# Design review of a nanobody against UPF0102 protein EHV23_09580

The target was the Burkholderiales UPF0102 protein EHV23_09580.

Target sequence: MAVASPQTPRQRAGQKAERRARSILEQAGLVFIAANVRYKLGEIDLVMREGPIIVFVEVRARASLGWGGAAGSIDGRKQQRIIRAAQLWMQAHCGSHGWPPCRFDVVAFEAGRMNWIQQAF

Starting nanobody, numbered sequentially along the chain: QVQLQESGGGLVQAGGSLRLSCAASGTTFIFSVMGWYRQAPGKERELVAGITDLRITNYADSVKSRFTISRDNAKNTVYLQMNSLKPEDTAVYYCAASRNLPFNYAYWGQGTQVTVSS

A model of the two together, with the target as the first chain:
């Protein structure tokens, strides 16, 4: 039996965007590890793997700016939260044997278009 | 503009100790990660130790238990205490730092020589 709270239109759009982002990344050859990783200090939408590289993904369901091509811009506070969440995730899942290489990607959706920005920050 | 300056290298007998320091200048932000790499002649540069702004550390297997990394965030300075030094620790030691990525170092010092004689 599924337990769910009622969702807003914004929440439904975000979940759809995350599912679509995951599918696109998997079709590009990335392997899914985890979704919606949350800590007090920050959160990560998707954790993927490309070979030996851990790829932390922020999904932007709707670019809020009217200037189109800069959908991958994330303010410094949000970047710091993602970076801190990545540190905690790697400590918990990678141990003390040296952390794997990693990068931070953004998948942004605007007006039905998708923009995948690798190593966005 | 951002500069990393290493100090504390030198010549030491096997079994001895050294403490390396690296101070950052030319910035108002605190690095997400600071750390140390080393390069022996004819070899690839390798990670020695890293420490995040949350004080999460990692070490190369070859230096675990002998080396200790620490940092002073207020001074933007990272330290490496090296104990029980071996001739194979001989290398140029480079300070490295990253603003955003845990292990994508964008800033590098000029290096300091550490020589361990038998």
């Amino acid at each position: 039996m599924a337990v769910a709270s009622p969702q807003t239109p914004r929440q439904r759009a975000g979940q759809k965007a995350e599912r679509r982002a995951r599918s696109i990344l998997e079709q590009a050859g990335l392997v899914f590890i985890a979704a919606n990783v949350r800590y007090k200090l920050g959160e990560i939408d998707l954790v993927m793997r490309e070979g030996p590289i851990i790829v932390f993904v922020e999904v932007r369901a709707r670019a809020s700016l009217g200037w189109g091509g800069a959908a991958g811009s994330i303010d410094g506070r949000k970047q710091q939260r993602i970076i801190r969440a990545a540190q905690l995730w790697m400590q918990a899942h990678c141990g003390s044997h040296g952390w794997p290489p990693c990068r931070f990607d953004v998948v942004a959706f605007e007006a039905g278009r998708m923009n995948w920005i690798q190593q966005a920050f | 503009q951002v500069q990393l300056q290493e100090s504390g290298g030198g010549l030491v007998q096997a079994g001895g100790s050294l403490r390396l320091s690296c101070a950052a200048s030319g910035t108002t932000f605190i690095f997400s990660v600071m750390g140390w790499y080393r390069q022996a002649p004819g070899k690839e540069r390798e990670l020695v130790a890293g420490i995040t702004d949350l004080r999460i550390t990692n070490y190369a297997d070859s230096v675990k238990s002998r080396f200790t990394i620490s940092r002073d965030n207020a001074k933007n300075t990272v330290y490496l205490q090296m104990n029980s030094l071996k001739p194979e620790d001989t290398a140029v030691y480079y300070c490295a730092a990253s603003r955003n990525l845990p292990f994508n170092y964008a800033y590098w010092g000029q290096g300091t020589q550490v020589t361990v004689s038998s």

All structures and all gains or losses in binding were computational predictions, and none was checked by experiment.

## 1. Position 56

Serine in place of the binder's Ile56, in CDR2, had a strongly negative predicted effect relative to the starting design. Isoleucine had rested against the target's Gln87, Gln91 and Trp99, whereas the variant could not be placed reliably on the target. Serine is small and polar, and probably could not supply the nonpolar surface that had bridged the target's helix and loop.

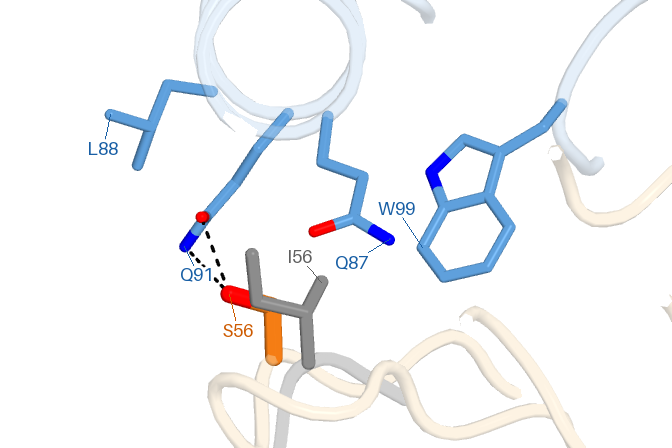
Serine (orange) in place of the binder's Ile56 (gray), with target residues Gln87, Leu88, Gln91 and Trp99 in blue. The close-ups each come from a single predicted structure, whose polar contacts are dashed; the text counts only contacts that most of the models share.

## 2. Position 100

With tyrosine in place of the binder's Asn100, in CDR3, the predicted effect was negative and large. Asparagine had lain against Ile83 on a target helix, and no dependable binding geometry emerged after the mutation. The site may have been unable to accept a bulky ring instead of a compact amide.

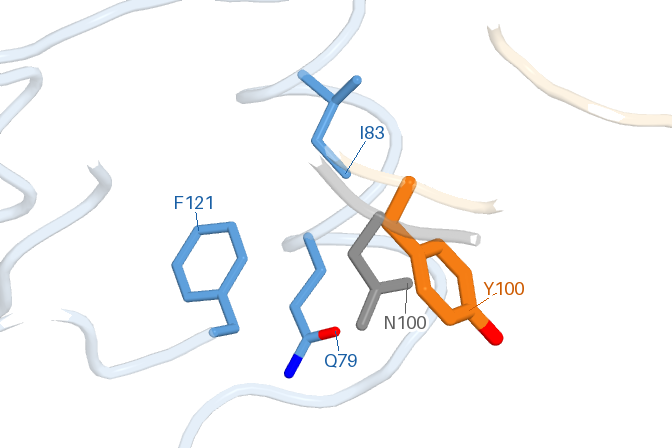
Tyrosine in place of the binder's Asn100, with target residues Gln79, Ile83 and Phe121.

## 3. Positions 54, 59 and 103

This binder variant combined phenylalanine in place of Leu54, phenylalanine in place of Tyr59 and tryptophan in place of Phe103. The predicted effect was about neutral, so the starting design remained the running best.

In CDR2, Phe54 kept leucine's contacts with the target's Leu41 and Arg84, and Phe59, like tyrosine, only grazed the target's Ser96. In CDR3, the larger Trp103 retained the contact with the target's Trp99 and also reached its Gln87, Met90 and Cys102. The binder shifted: its Ile56 met target Leu88, its Thr57 backbone hydrogen-bonded to target Gln91, and its Asp61 met target Ser96, while its Leu101 left target Phe104. Touching more of the target did not bring better predicted binding.

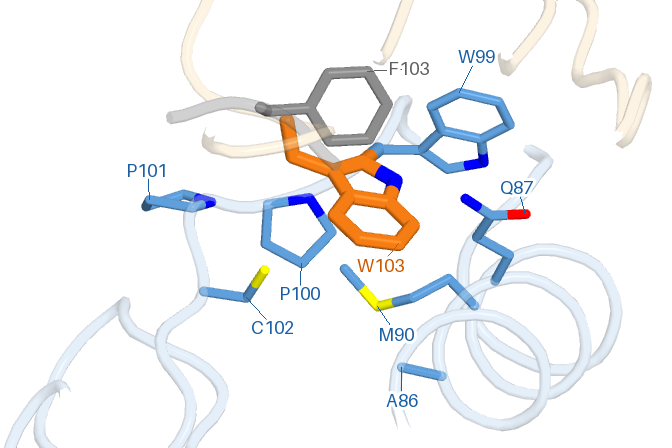
Tryptophan in place of the binder's Phe103, with target residues including Gln87, Met90, Trp99 and Cys102.

## 4. Positions 52, 56 and 101

The binder received asparagine in place of Thr52, tryptophan in place of Ile56 and tryptophan in place of Leu101, and the predicted effect was strongly negative. Thr52 had hydrogen-bonded to the target's Gln87 and, like Ile56, had leaned on both that residue and the target's Trp99. Leu101 had met the target's Phe104. The variant's position was too uncertain to assign new contacts. Two added indole rings may have crowded the interface, but no single mutation could be blamed.

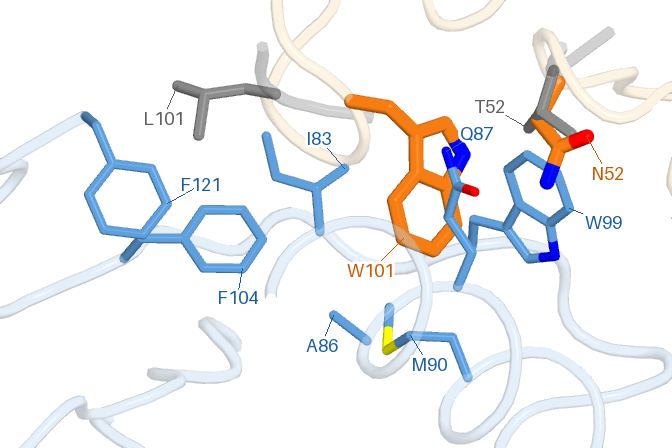
Tryptophan in place of Leu101 and asparagine in place of Thr52 on the binder, with target residues including Gln87, Trp99 and Phe104.

## 5. Position 56

Tyrosine in place of the binder's Ile56 produced a large negative predicted effect. Isoleucine's fit against the target's Gln87, Gln91 and Trp99 gave way to a poorly defined complex. Since a smaller and a larger side chain had both fared badly, the site probably depended on a particular size and shape.

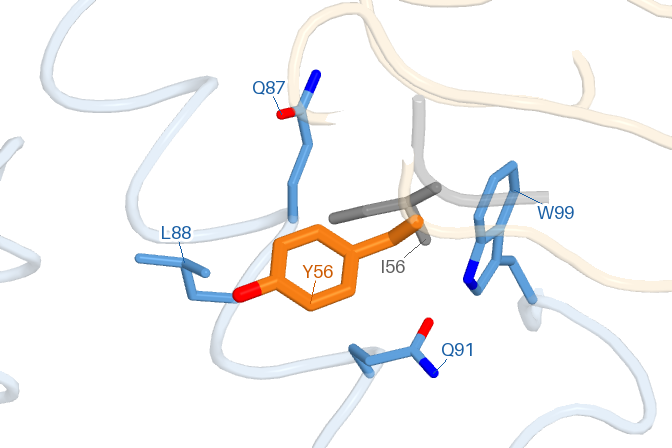
Tyrosine in place of the binder's Ile56, with target residues Gln87, Leu88, Gln91 and Trp99.

## 6. Position 28

For serine in place of the binder's Thr28, in CDR1, the predicted effect was essentially neutral, and the mutation was not kept. Neither residue made a persistent contact with the target, which plausibly explains why losing a methyl group mattered so little.

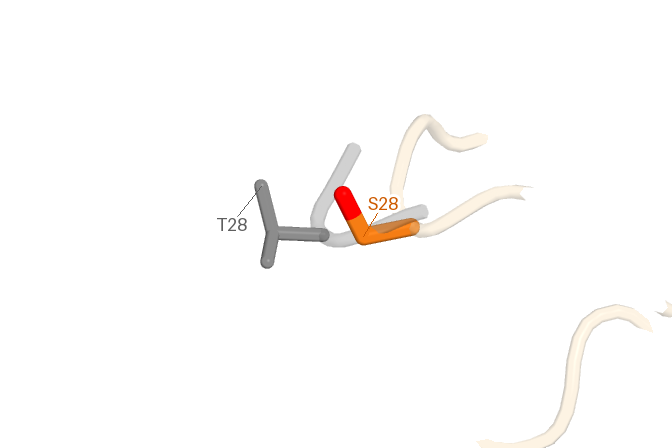
Serine in place of the binder's Thr28, with no target residue near enough to be drawn.

## 7. Position 100

Aspartate in place of the binder's Asn100 had a negative predicted effect, though a smaller one than tyrosine. Asparagine had contacted the target's Ile83, while the variant had no trustworthy placement. Aspartate is almost the same shape but is charged and lacks the amide's hydrogen-bond donor, which suggested that chemistry mattered here as well as size.

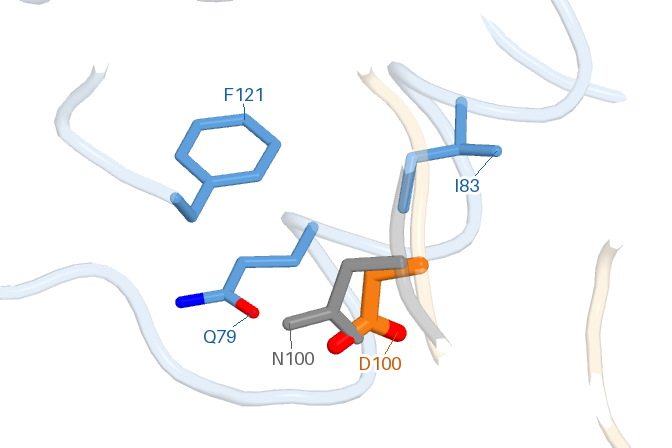
Aspartate in place of the binder's Asn100, overlaid on the earlier design's pose, with target residues Gln79, Ile83 and Phe121.

## 8. Position 56

The predicted effect of valine in place of the binder's Ile56 was strongly negative. The complex could no longer be modelled with confidence, so valine's contacts were unknown. Valine keeps isoleucine's branching and nonpolar character but is one carbon shorter. That extra reach may have been needed to span the target's Gln87, Gln91 and Trp99.

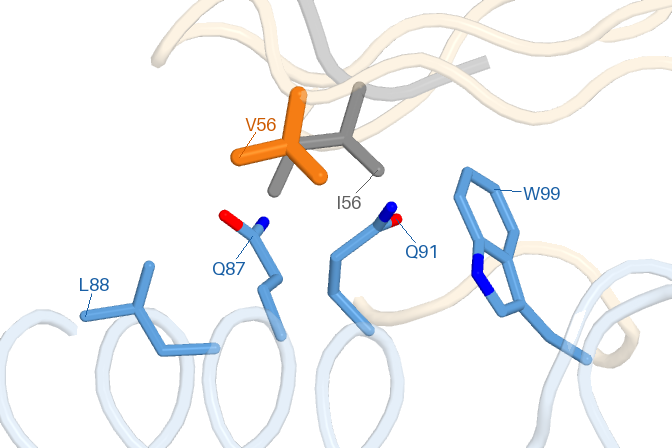
Valine in place of the binder's Ile56, with target residues Gln87, Leu88, Gln91 and Trp99.

## 9. Positions 52, 59 and 100

Valine in place of Thr52, leucine in place of Tyr59 and valine in place of Asn100 were made together in the binder, with a large negative predicted effect. The original residues had respectively hydrogen-bonded to the target's Gln87, brushed its Ser96 and lain against its Ile83. The variant found no reliable orientation. Valine lacks threonine's hydroxyl, so losing the bond to Gln87 was one possible cause, although the three mutations were not separated.

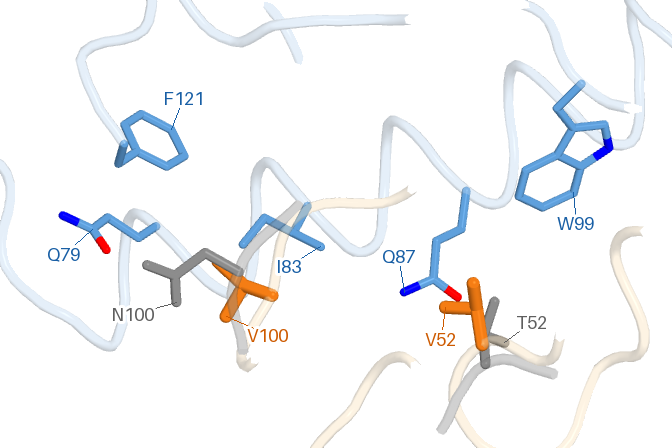
Valines in place of the binder's Asn100 and Thr52, overlaid on the earlier design's pose, with target residues including Ile83, Gln87 and Trp99.

## 10. Positions 32, 51 and 101

This binder variant carried threonine in place of Ser32, methionine in place of Ile51 and isoleucine in place of Leu101, one in each CDR. The predicted effect was positive, and it became the running best.

Where Leu101 had engaged only the target's Phe104, Ile101 also reached its Ile83, Gln87, Met90 and Cys102, a largely nonpolar patch suited to an aliphatic side chain. Thr32 kept serine's faint contacts with the target's Ile83 and Gln87 and added one with its Gln80. Position 51 had no lasting target contact before or after, and the binder's Leu54 gained one with target Leu88. Better packing at 101 was a plausible explanation, but no variant isolated it.

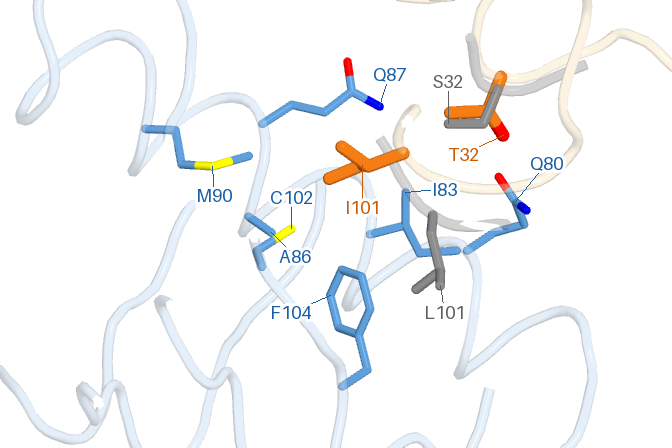
Isoleucine in place of Leu101 and threonine in place of Ser32 on the binder, with target residues including Gln80, Ile83, Gln87, Met90 and Phe104.

## 11. Position 103

Methionine in place of the binder's Phe103 had a positive predicted effect and was carried forward. In the running best, phenylalanine had touched the target's Cys102, whereas methionine had no consistent partner on the target. New contacts appeared elsewhere, between binder Asn58 and target Gly98 and between binder Pro102 and target Phe104. Exchanging a rigid ring for a flexible chain may have let the binder settle closer.

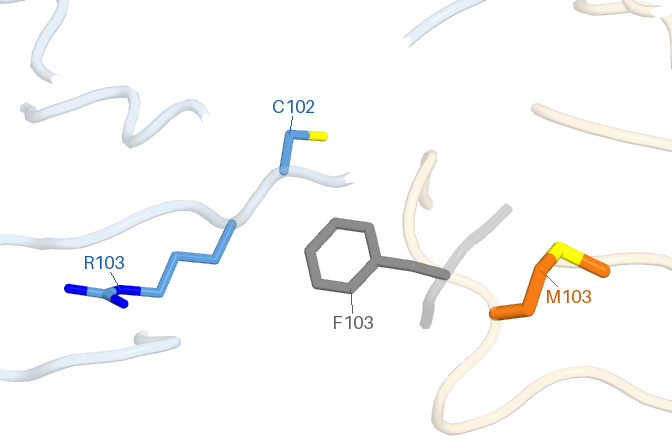
Methionine in place of the binder's Phe103, with target residues Cys102 and Arg103.

## 12. Position 51

With tryptophan in place of the binder's Met51, the predicted effect was strongly negative, and methionine stayed. Methionine had lightly brushed the target's Trp99, while tryptophan made no sustained target contact, and binder Asp61 gained a hydrogen bond to target Ser96. These contacts did not explain the loss. The large ring may have disturbed the packing that supports CDR2.

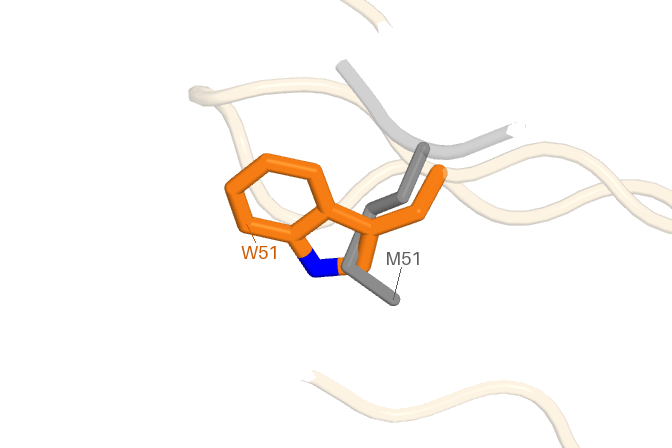
Tryptophan in place of the binder's Met51, with no target residue near enough to be drawn.

## 13. Position 50

Asparagine in place of the binder's Gly50 gave a positive predicted effect and joined the running best. Glycine had only skimmed the target's Trp99, and asparagine held no regular target contact. Further along CDR2, however, Asn58 gained contact with the target's Ser96 and a hydrogen bond to its Trp99, and the Tyr59 backbone hydrogen-bonded to the backbone of that same serine. The benefit appeared indirect: a closer hold on the target's loop seemed to outweigh binder Ile101 losing target Met90 and Phe104.

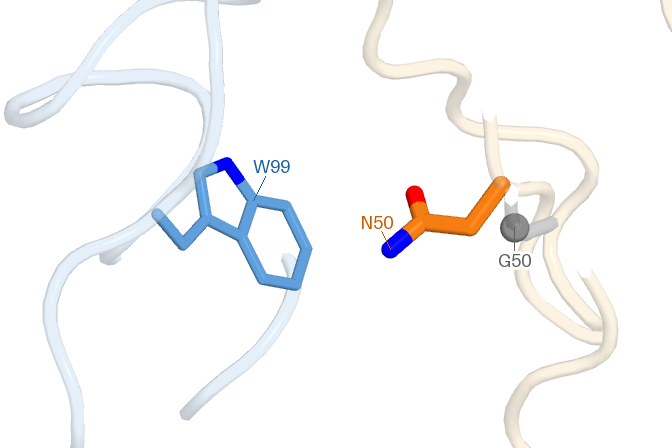
Asparagine in place of the binder's Gly50, with target residue Trp99.

## 14. Position 100

The predicted effect of isoleucine in place of the binder's Asn100 was large and negative. In the running best, asparagine had sat against the target's Ile83 and Phe104 and hydrogen-bonded to the backbone of its Phe121. The variant could not be positioned with any certainty. An isoleucine side chain cannot form that bond, and a need for a compact, neutral amide would also fit the tyrosine and aspartate results.

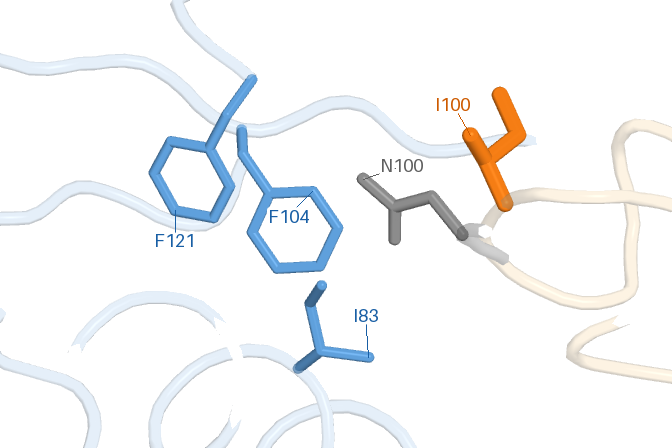
Isoleucine in place of the binder's Asn100, with target residues Ile83, Phe104 and Phe121.

## 15. Position 59

Tryptophan in place of the binder's Tyr59 had a negative predicted effect, so tyrosine was retained. Both residues made the same main-chain hydrogen bond with the backbone of the target's Ser96. The larger ring added no contact, and the contacts offered no reason for the decline.

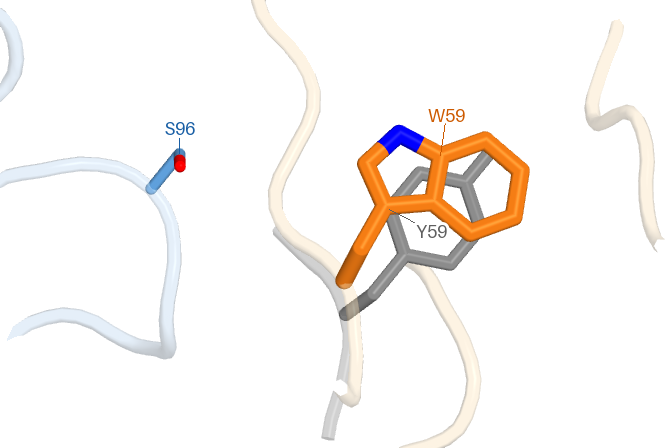
Tryptophan in place of the binder's Tyr59, with target residue Ser96.

## 16. Position 56

Tyrosine in place of the binder's Ile56, now made in the current running best, had a strongly negative predicted effect. Tyrosine kept the contact with the target's Gln91 and reached its Leu88, but gave up its Gln87 and Trp99. Binder Asn58 lost its contact with target Ser96 and its hydrogen bond to target Trp99, and the backbone bond from binder Tyr59 also disappeared. The ring probably pushed this stretch of CDR2 away from the target's loop.

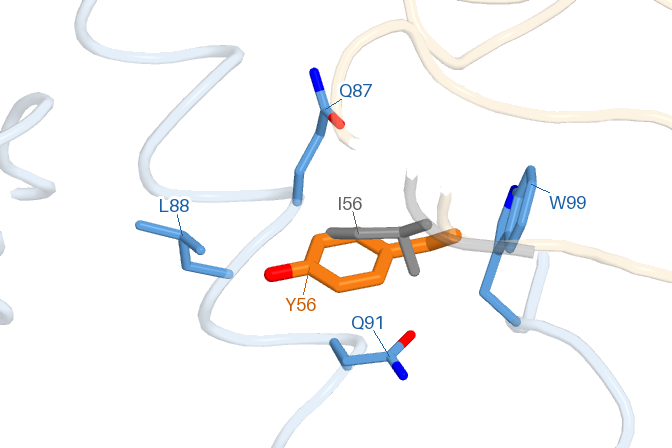
Tyrosine in place of the binder's Ile56, with target residues Gln87, Leu88, Gln91 and Trp99.

## 17. Positions 53, 54 and 105

The binder received glycine in place of Asp53, phenylalanine in place of Leu54 and serine in place of Tyr105. Their combined predicted effect was strongly negative. Asp53 had hydrogen-bonded to the target's Gln87, Leu54 had nestled among its Leu41, Arg84, Gln87 and Leu88, and Tyr105 had just reached its Gln119. No reliable complex was obtained for the variant. Phe54 had been tolerated in variant 3, so the missing aspartate was a reasonable suspect, but the backgrounds differed and the cause remained unresolved.

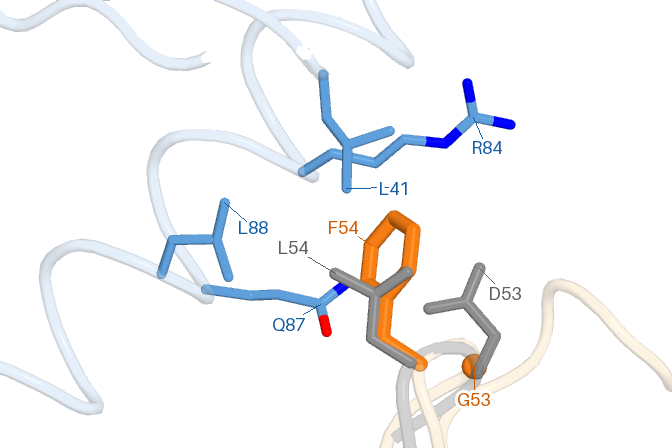
Phenylalanine in place of Leu54 and glycine in place of Asp53 on the binder, overlaid on the earlier design's pose, with target residues Leu41, Arg84, Gln87 and Leu88.

## The resulting design

Variant 13 was the best overall, with a confidently modelled interface and far better predicted binding than the start. It carried Thr32, Met51 and Ile101 from variant 10, Met103 from variant 11, and its own Asn50.

Final sequence: QVQLQESGGGLVQAGGSLRLSCAASGTTFIFTVMGWYRQAPGKERELVANMTDLRITNYADSVKSRFTISRDNAKNTVYLQMNSLKPEDTAVYYCAASRNIPMNYAYWGQGTQVTVSS

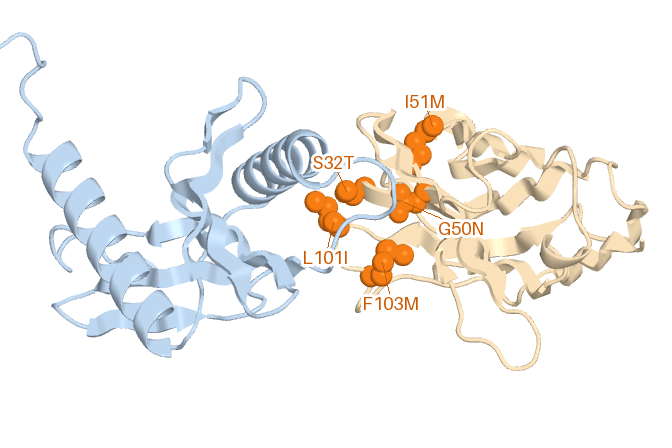
The whole final complex, with the target pale blue, the binder pale orange and the side chains that differ from the start as orange spheres.

## What the predictions favored

The predictions favored a CDR2 built around the target's Gln87 and Trp99. The binder's polar Thr52 and Asp53 hydrogen-bonded to that glutamine, its nonpolar Leu54 covered the patch around target Leu41 and Leu88, and its Ile56 bridged helix and loop. The binder's Asn58, Tyr59 backbone and framework Asp61 added hydrogen bonds to the target's loop between Ser96 and Trp99.

In CDR3, they favored a small neutral amide at 100, bonding to the target's Phe121 backbone, followed by nonpolar Ile101 and Pro102 over the target's Ile83, Ala86, Cys102 and Phe104. Asparagine at binder position 50 and methionine at 103 improved predicted binding without lasting target contacts of their own, which made positions beside the interface look promising.

The predictions argued against every tested replacement of the binder's Ile56 or Asn100, even the conservative ones, and against tryptophan at 51 or 59. Removing the polar groups at 52 and 53 also looked risky, although those mutations were only made in combination with others.